The starting design was an antibody Fv that sat against a largely helical patch of the small ribosomal subunit protein mS42 from Schizosaccharomyces pombe. Every structure and every effect on binding described here came from prediction, not from laboratory measurement.

Target sequence: MSFQQRFARALDVGYKNFLSKDAVRNIFAYDNHLRGLVQKECKIHQTPYRVPSDLMVQSASDPARANLFNYSSQLVNHDFFFSGLISPERPSADADLGAINLKPGIDASFGSFGELKSQMVDVGNSVFGDGWLWLVYSPEKSLFSLLCTYNASNAFLWGTGFPKFRTNAIVPLLCVNLWQYAYLDDYGLNGKKMYITKWWDMINWTVVNNRFQATRIESL

Starting design: VH: QIQLVQSGSELKKPGASVKVSCKASGYTFTNMMMHWVRQAPGQGLEWIGGINANTGNPTYAEDFKGRFVFSLDTSVSTAYLQISSLKAEDTAVYFCARDFNVHYGAFDIWGQGTTVTVSS VL: DIQMTQSPSFLSASVGDRVTITCRASQSIYKYLAWYQQKPGQPPKLLIYAASSLQSGVPDRFSGSGSGTDYTLTISSLQAEDVAVYYCQQSYRTPYTFGGGTKVEIK

Folding the sequences together gives this model.
């Protein structure tokens, strides 16, 4: 199923109280443009076309293919962001059922879900420029934390040009898109704080918990 | 359909112990937090703490640490509050309350309350 | 600890009146605020959660608003059955704390 097919309802009606259908359509039009740029970069560099996550990994340490990394990483980030939202087809409090499993770790790391919200709002609003804010888990430290990445960098590879001596794995669980195109249409240049605040209510905590539980199985 | 049914009122002397039960029905007990709130005669509401019915981990307000102990019996969907070394100022109605959405911390279903009276 | 200050402590109004109760937190609580109604001899009943979300089964004459430190419960048209004590409660940080209550009576 294509990216647009997976989010057809959001393209039709938007996300109530968060993003209008026009804003969603503009973001997806940009996503589609980036897919074209990936194909062009693959042709230029004689790299066989593959899914964006594979292309992101293959190009991460190759300065000659920096454009391929940036475009493919942004596509991966878009998918992670939208997949973490409560679906317009199923706007249900059942999306919050995963929160019970996350609560011990969230409380230990941040004090409460409310304190996590305040930190994501404050840290996200303090990002100057374009980028992403992530909730990540460190199996080694058994703690959640926040990570900012700039431009098309991501938490899957610790950002563009992943350091070859970095040994501490982190696992991204949740992200919010802080590029201006994500919030400009509905919130304006001065509305980033409100955008992040409204985004908080759209988090699918069952998806976040599923991502968290998958890391625990892998770490065993 | 969803309800919390608490044990009956208790009359105790200072220094005694009491154990209040709260039996849940109509929902999956281990999916929610259970909280305890007290209300002294003619007074407002005071949060004692809560227990994660999934993990069994309790959290107590600082003033209630020590003498107030939460426990669970998940096989009968029941939460317990035990208060030891009772004092006259422990005289209150004690409520259990379900936290219906863990990350908002709001209590949508309450037990009927258990009156604990401590007098010499 | 976060102090919750309610005002007024007592309110008398006629059936049909618009009633407003305010709650001030000692620090920002990011809309982690609930409102409860408690009638004599009964447990509290949840009216509003997340500052403005109406609990299922609660009449739409009840509404919540506010942000930061200042929050408001509004009853658009007071009914005889609304005689009760009303409490706010924050869940931003433990220990969870309640306001002192607002007793609402009919003239």

Binder residues are marked HC (heavy chain) or LC (light chain) and numbered sequentially along each chain, not by an antibody scheme. HC M33 and HC N52 rested against target K103 and I100, respectively. In CDR-H3, HC V102 touched both of those residues, HC N101 and HC H103 hydrogen-bonded to target D96, and HC Y104 to target D201. HC H103 also leaned on target F113 and W205. LC Y30, Y32, Y92 and R93 covered the target stretch from S112 to S118, with LC Y32 also hydrogen-bonding to target W200. This Fv was the first working design.

With HC N54H/Y104N and LC K31S present, the binder's hold on the target was predicted to loosen greatly. HC N54 had only grazed target I100 and N101, and LC K31 had no lasting contact. Asparagine is probably too short to replace the hydrogen bond from HC Y104 to target D201, but the new complex could not be placed reliably, and no single edit could be blamed.

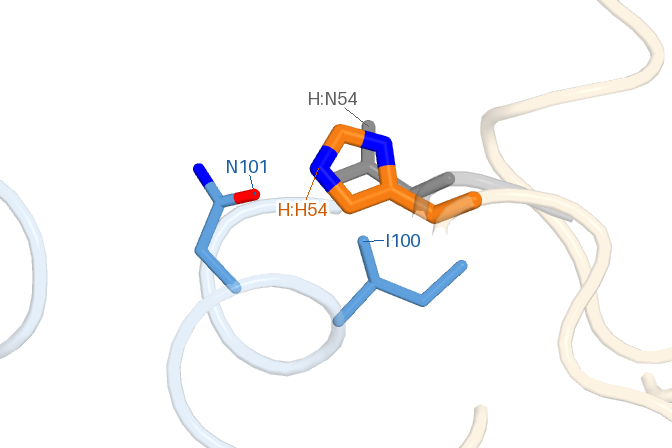
HC N54H, with the old side chain in gray, the new one in orange, and target I100 and N101 in blue. The close-ups each come from a single predicted structure, whose polar contacts are dashed; a bond that most other predictions lack is treated as absent in the text.

Predicted binding after HC N54Y and LC K31A/Y92Q was far worse than that of the working design. LC Y92, in CDR-L3, had lain across target G114, E115 and S118, hydrogen-bonding to S118 and making a backbone hydrogen bond with target S112. Losing that broad ring was a plausible cause, although the edits came together and gave no dependable structure.

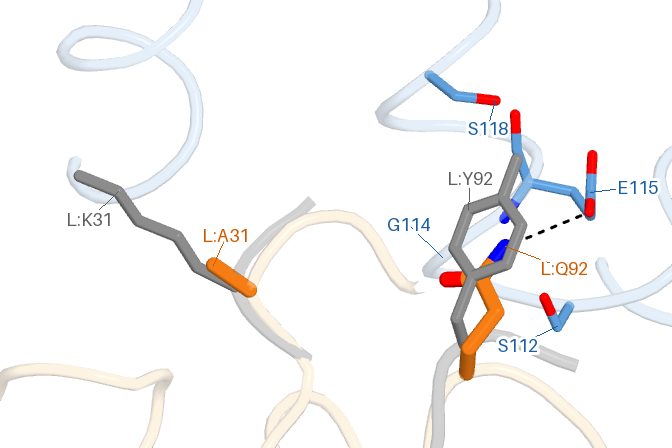
LC K31A/Y92Q with target S112, G114, E115 and S118.

Carrying HC F100M, the modelled complex appeared far less stable than the working design, and its arrangement was uncertain. This CDR-H3 phenylalanine had made no persistent contact with the target, so contacts did not explain the result. Its ring may have supported the shape of the loop.

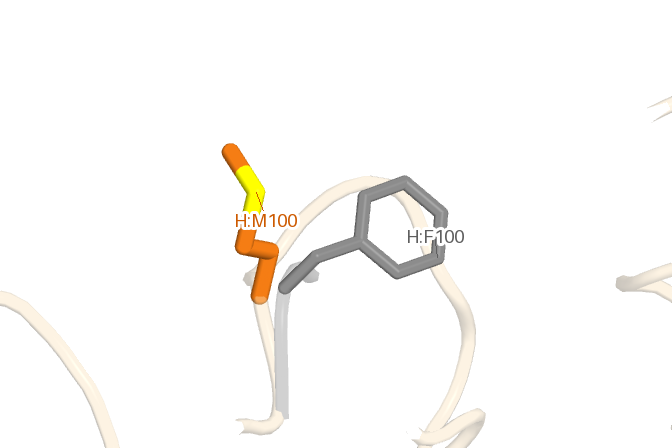
Close-up of HC F100M.

LC Y96F, compared with the working design, was predicted to reduce affinity sharply. The CDR-L3 tyrosine had only brushed target K103, yet removing its hydroxyl left no trustworthy binding mode. So faint a contact did not account for the loss, and the hydroxyl may have mattered within the antibody itself.

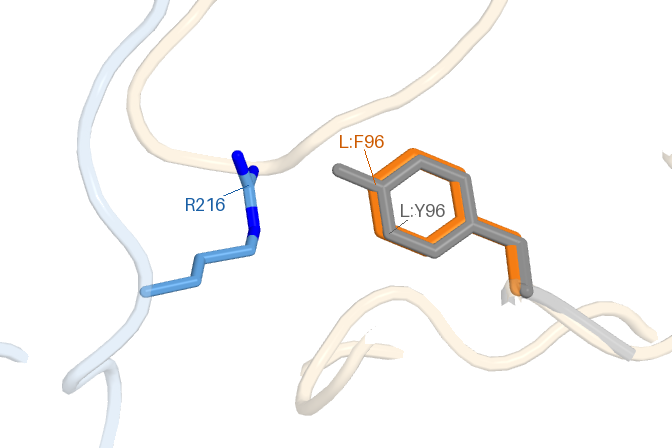
LC Y96F with target R216.

When LC R93Q was introduced, the prediction showed much looser binding. The CDR-L3 arginine had lain against target E115 and formed a salt bridge with it. Glutamine is polar but uncharged, so the missing charge pair was the likely cause, though the new interface was too uncertain to inspect.

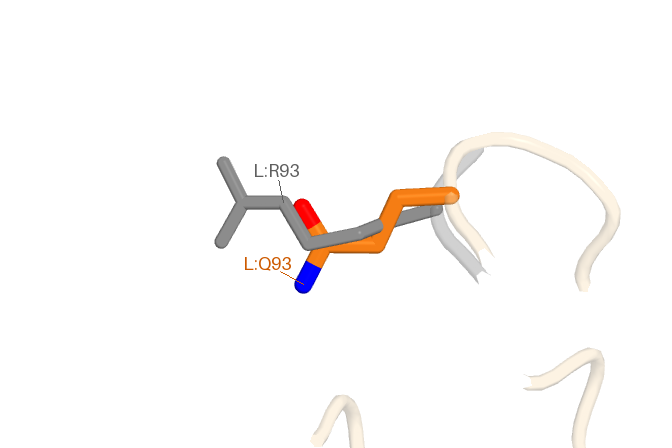
Close-up of LC R93Q.

The next design modelled was HC G50W/A53S with LC K31S, and it appeared to enhance binding greatly. HC G50, in CDR-H2, had offered the target no side chain, whereas tryptophan reached target K103. An indole makes a good surface for the long aliphatic stem of a lysine. HC S53, like the alanine before it, made no steady contact, and LC S31 just skimmed target K117. The tryptophan was the likeliest contributor, but it was not tested alone. All three edits passed into the working design.

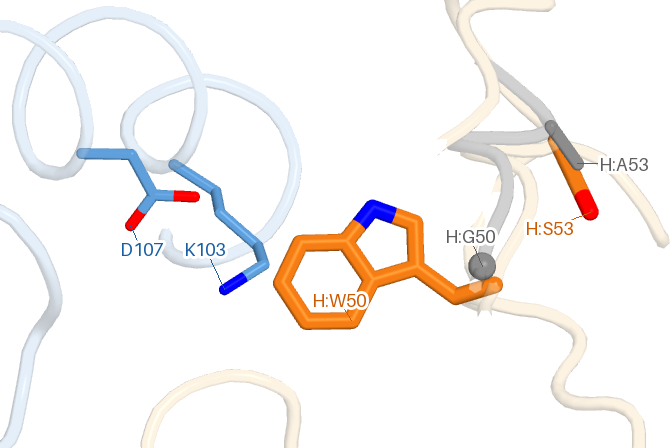
HC G50W/A53S with target K103 and D107.

With LC Y30A in place, the binder's hold was predicted to tighten. The CDR-L1 tyrosine had touched target K117 and S118 and hydrogen-bonded to target D122. Alanine kept only the contact with K117, including the backbone hydrogen bond. Elsewhere, HC H103 regained a hydrogen bond to target D96, while LC R93 lost its close packing with target E115. The contacts did not clearly explain the gain, but the smaller residue may have let the Fv settle better. The edit was kept.

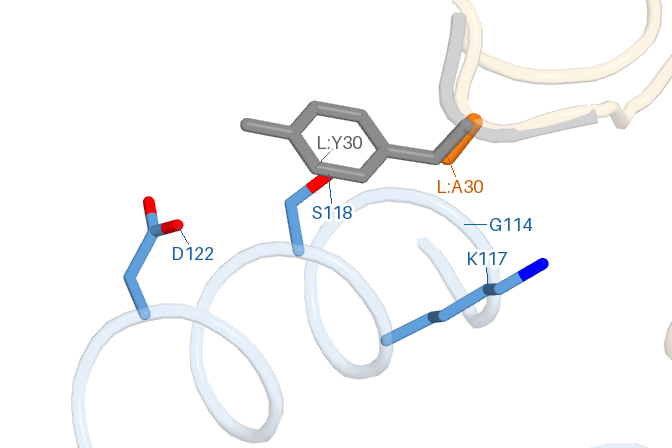
LC Y30A with target G114, K117, S118 and D122.

Computed binding after HC H103W and LC Y92Q was far poorer than that of the working design. The histidine had hydrogen-bonded to target D96 and W205 while nestling against F113 and W205, and the tyrosine had covered target G114, E115 and S118. With both sites altered and no credible placement of the binder, their effects could not be separated.

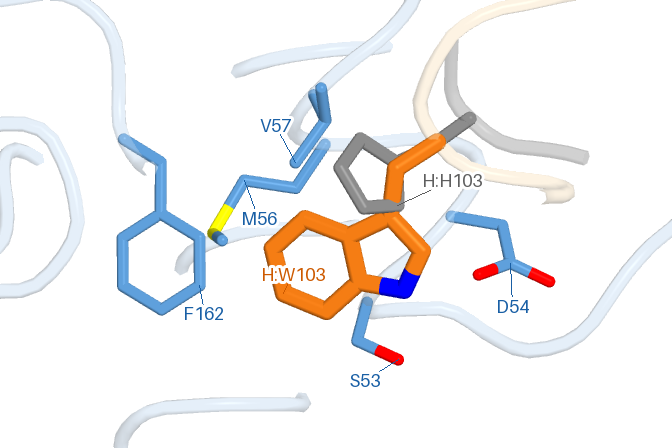
HC H103W with target S53, D54, M56, V57 and F162.

Carrying HC H103W alone, the predicted complex also appeared far less stable than the working design and had no well-defined geometry. This edit was therefore enough for a large loss. The bulky indole probably did not fit where histidine had sat, among target D96, F113 and W205.

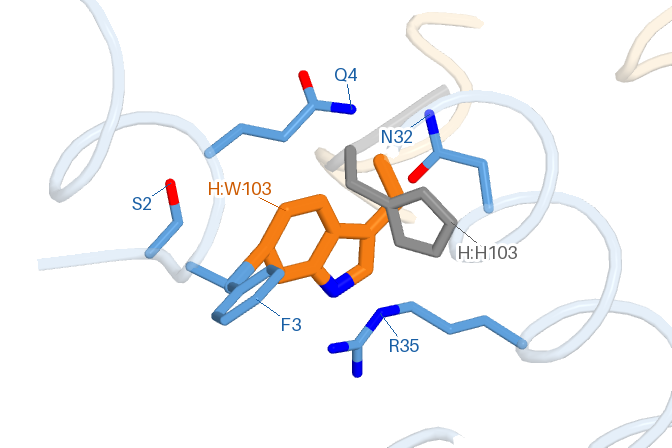
HC H103W with target S2, F3, Q4, N32 and R35.

HC N101R, set against the working design, was predicted to lower affinity steeply. The asparagine had touched target D96 and hydrogen-bonded to it. Arginine might seem a natural partner for aspartate, but no convincing complex emerged, perhaps because the side chain was too long for such a close approach.

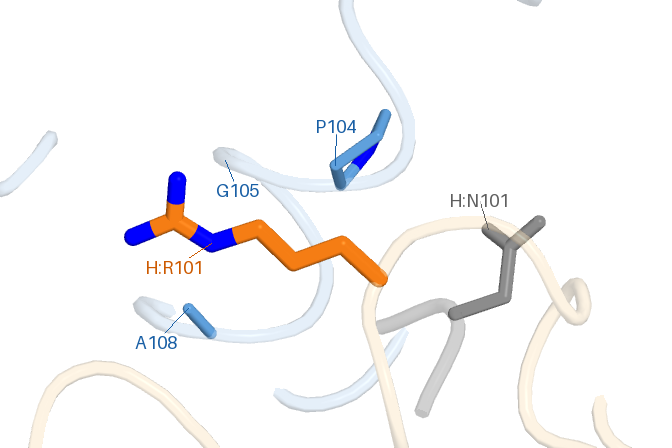
HC N101R with target P104, G105 and A108.

Introducing HC V102T/H103N gave tighter predicted binding. Threonine, similar in shape to valine, preserved the contacts with target A99, I100 and K103, and a backbone hydrogen bond to target D96 appeared. Asparagine gave up the histidine's hydrogen bonds and lay against target F113 and W200. Next door, HC Y104 gained a hydrogen bond to target K117 and closer contact with D201, while HC N101 lost its packing against target D96. The loop seemed to have reseated as a whole, so neither edit earned sole credit. Both joined the working design.

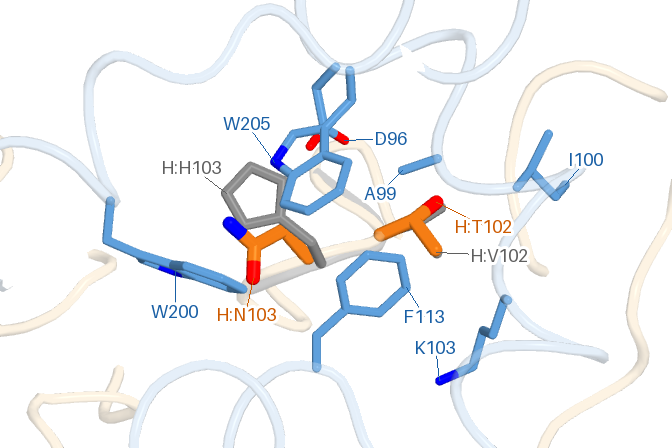
HC V102T/H103N with target D96, A99, I100, K103, F113, W200 and W205.

LC Y92K was modelled next, and it appeared to impair binding severely. Lysine might have paired with target E115, but the binder could no longer be positioned with confidence. A flexible, charged chain was probably a poor substitute for a flat ring that covered the helix and hydrogen-bonded to target S118.

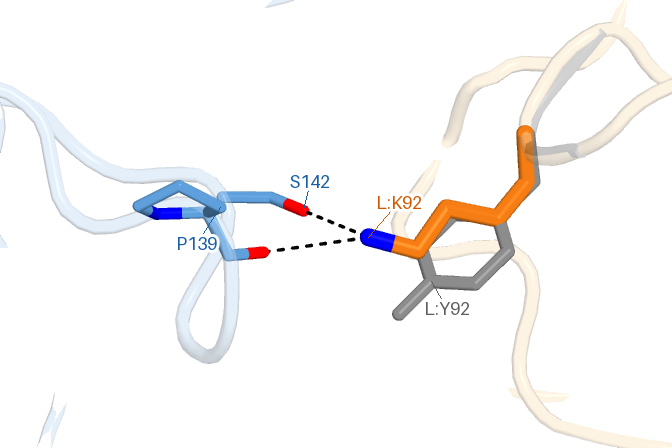
LC Y92K with target P139 and S142.

Once HC W50N/N103I and LC Y96D were present, the hold on the target was expected to loosen. HC N50 lost the tryptophan's contact with target K103, and LC D96 lost the tyrosine's light touch on the same lysine. HC I103 reached target A99 and W205 as well as F113 and W200, but HC T102 no longer rested on target I100, nor LC Y92 on target S118. The wider hydrophobic contact apparently did not repay these losses, though no edit was isolated.

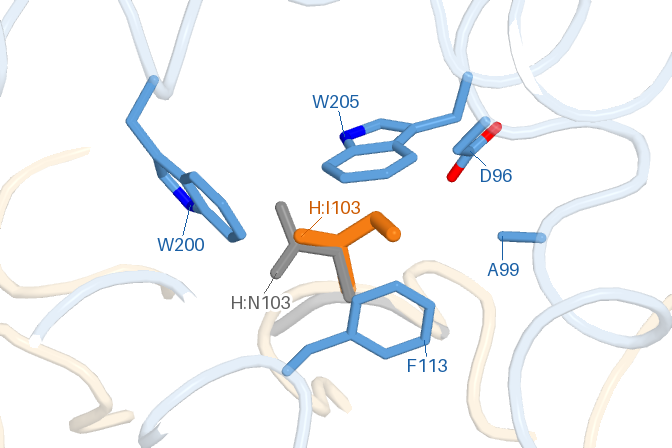
HC N103I with target D96, A99, F113, W200 and W205.

Binding after HC M33Q and LC Y92T was computed to be far weaker than that of the working design. The CDR-H1 methionine had lain against target I100 and K103, a surface probably less suited to polar glutamine. Threonine was also unlikely to span target G114, E115 and S118 as the tyrosine had. The resulting structure was unreliable, and either edit or both could have been responsible.

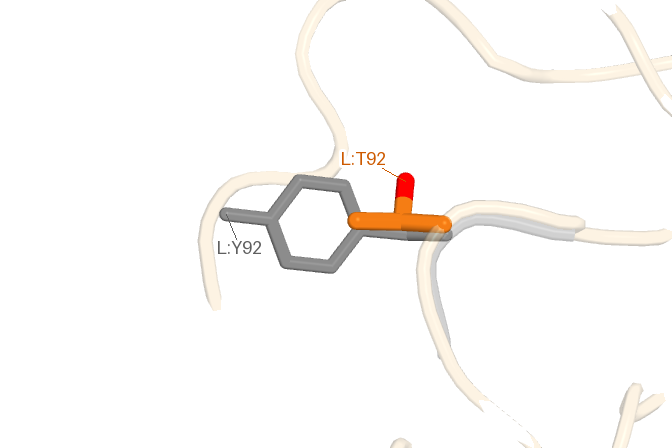
Close-up of LC Y92T.

The best design overall carried HC G50W/A53S/V102T/H103N and LC Y30A/K31S. It was predicted to bind far better than the starting design, with a confidently modelled interface.

Final design: VH: QIQLVQSGSELKKPGASVKVSCKASGYTFTNMMMHWVRQAPGQGLEWIGWINSNTGNPTYAEDFKGRFVFSLDTSVSTAYLQISSLKAEDTAVYFCARDFNTNYGAFDIWGQGTTVTVSS VL: DIQMTQSPSFLSASVGDRVTITCRASQSIASYLAWYQQKPGQPPKLLIYAASSLQSGVPDRFSGSGSGTDYTLTISSLQAEDVAVYYCQQSYRTPYTFGGGTKVEIK

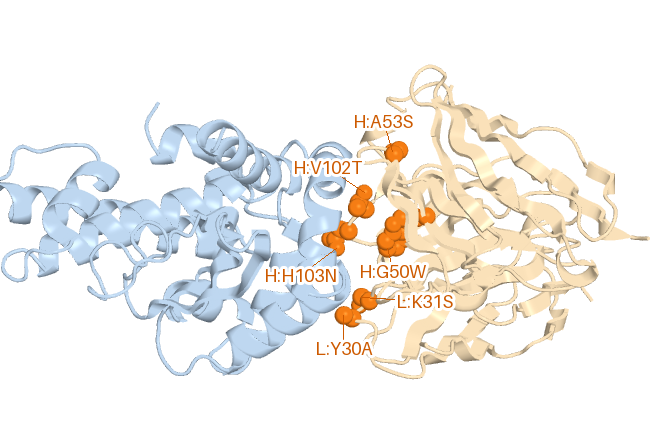
The whole final complex, with the target in pale blue, the binder in pale orange, and side chains that differ from the start as orange spheres.

Against this target, the predictions favored a binder that covered two neighboring surfaces. Around target D96, I100 and K103, they favored nonpolar cover from HC M33 and HC W50, supported by HC N52 and N54, with compact residues at HC 101 and 102. Beside target F113 and W200, a modest side chain such as HC N103 fared best, alongside HC Y104 hydrogen-bonding to target K117 and D201. Along target S112 to S118, the preferred set was tyrosine at LC 32 and 92, arginine at LC 93 to pair with target E115, and a small residue at LC 30 that kept the backbone bond to target K117. The predictions argued against tryptophan at HC 103, arginine at HC 101, removing the charge at LC 93 and replacing LC Y92. They also favored leaving HC F100 and LC Y96 intact, however little those residues touched the target.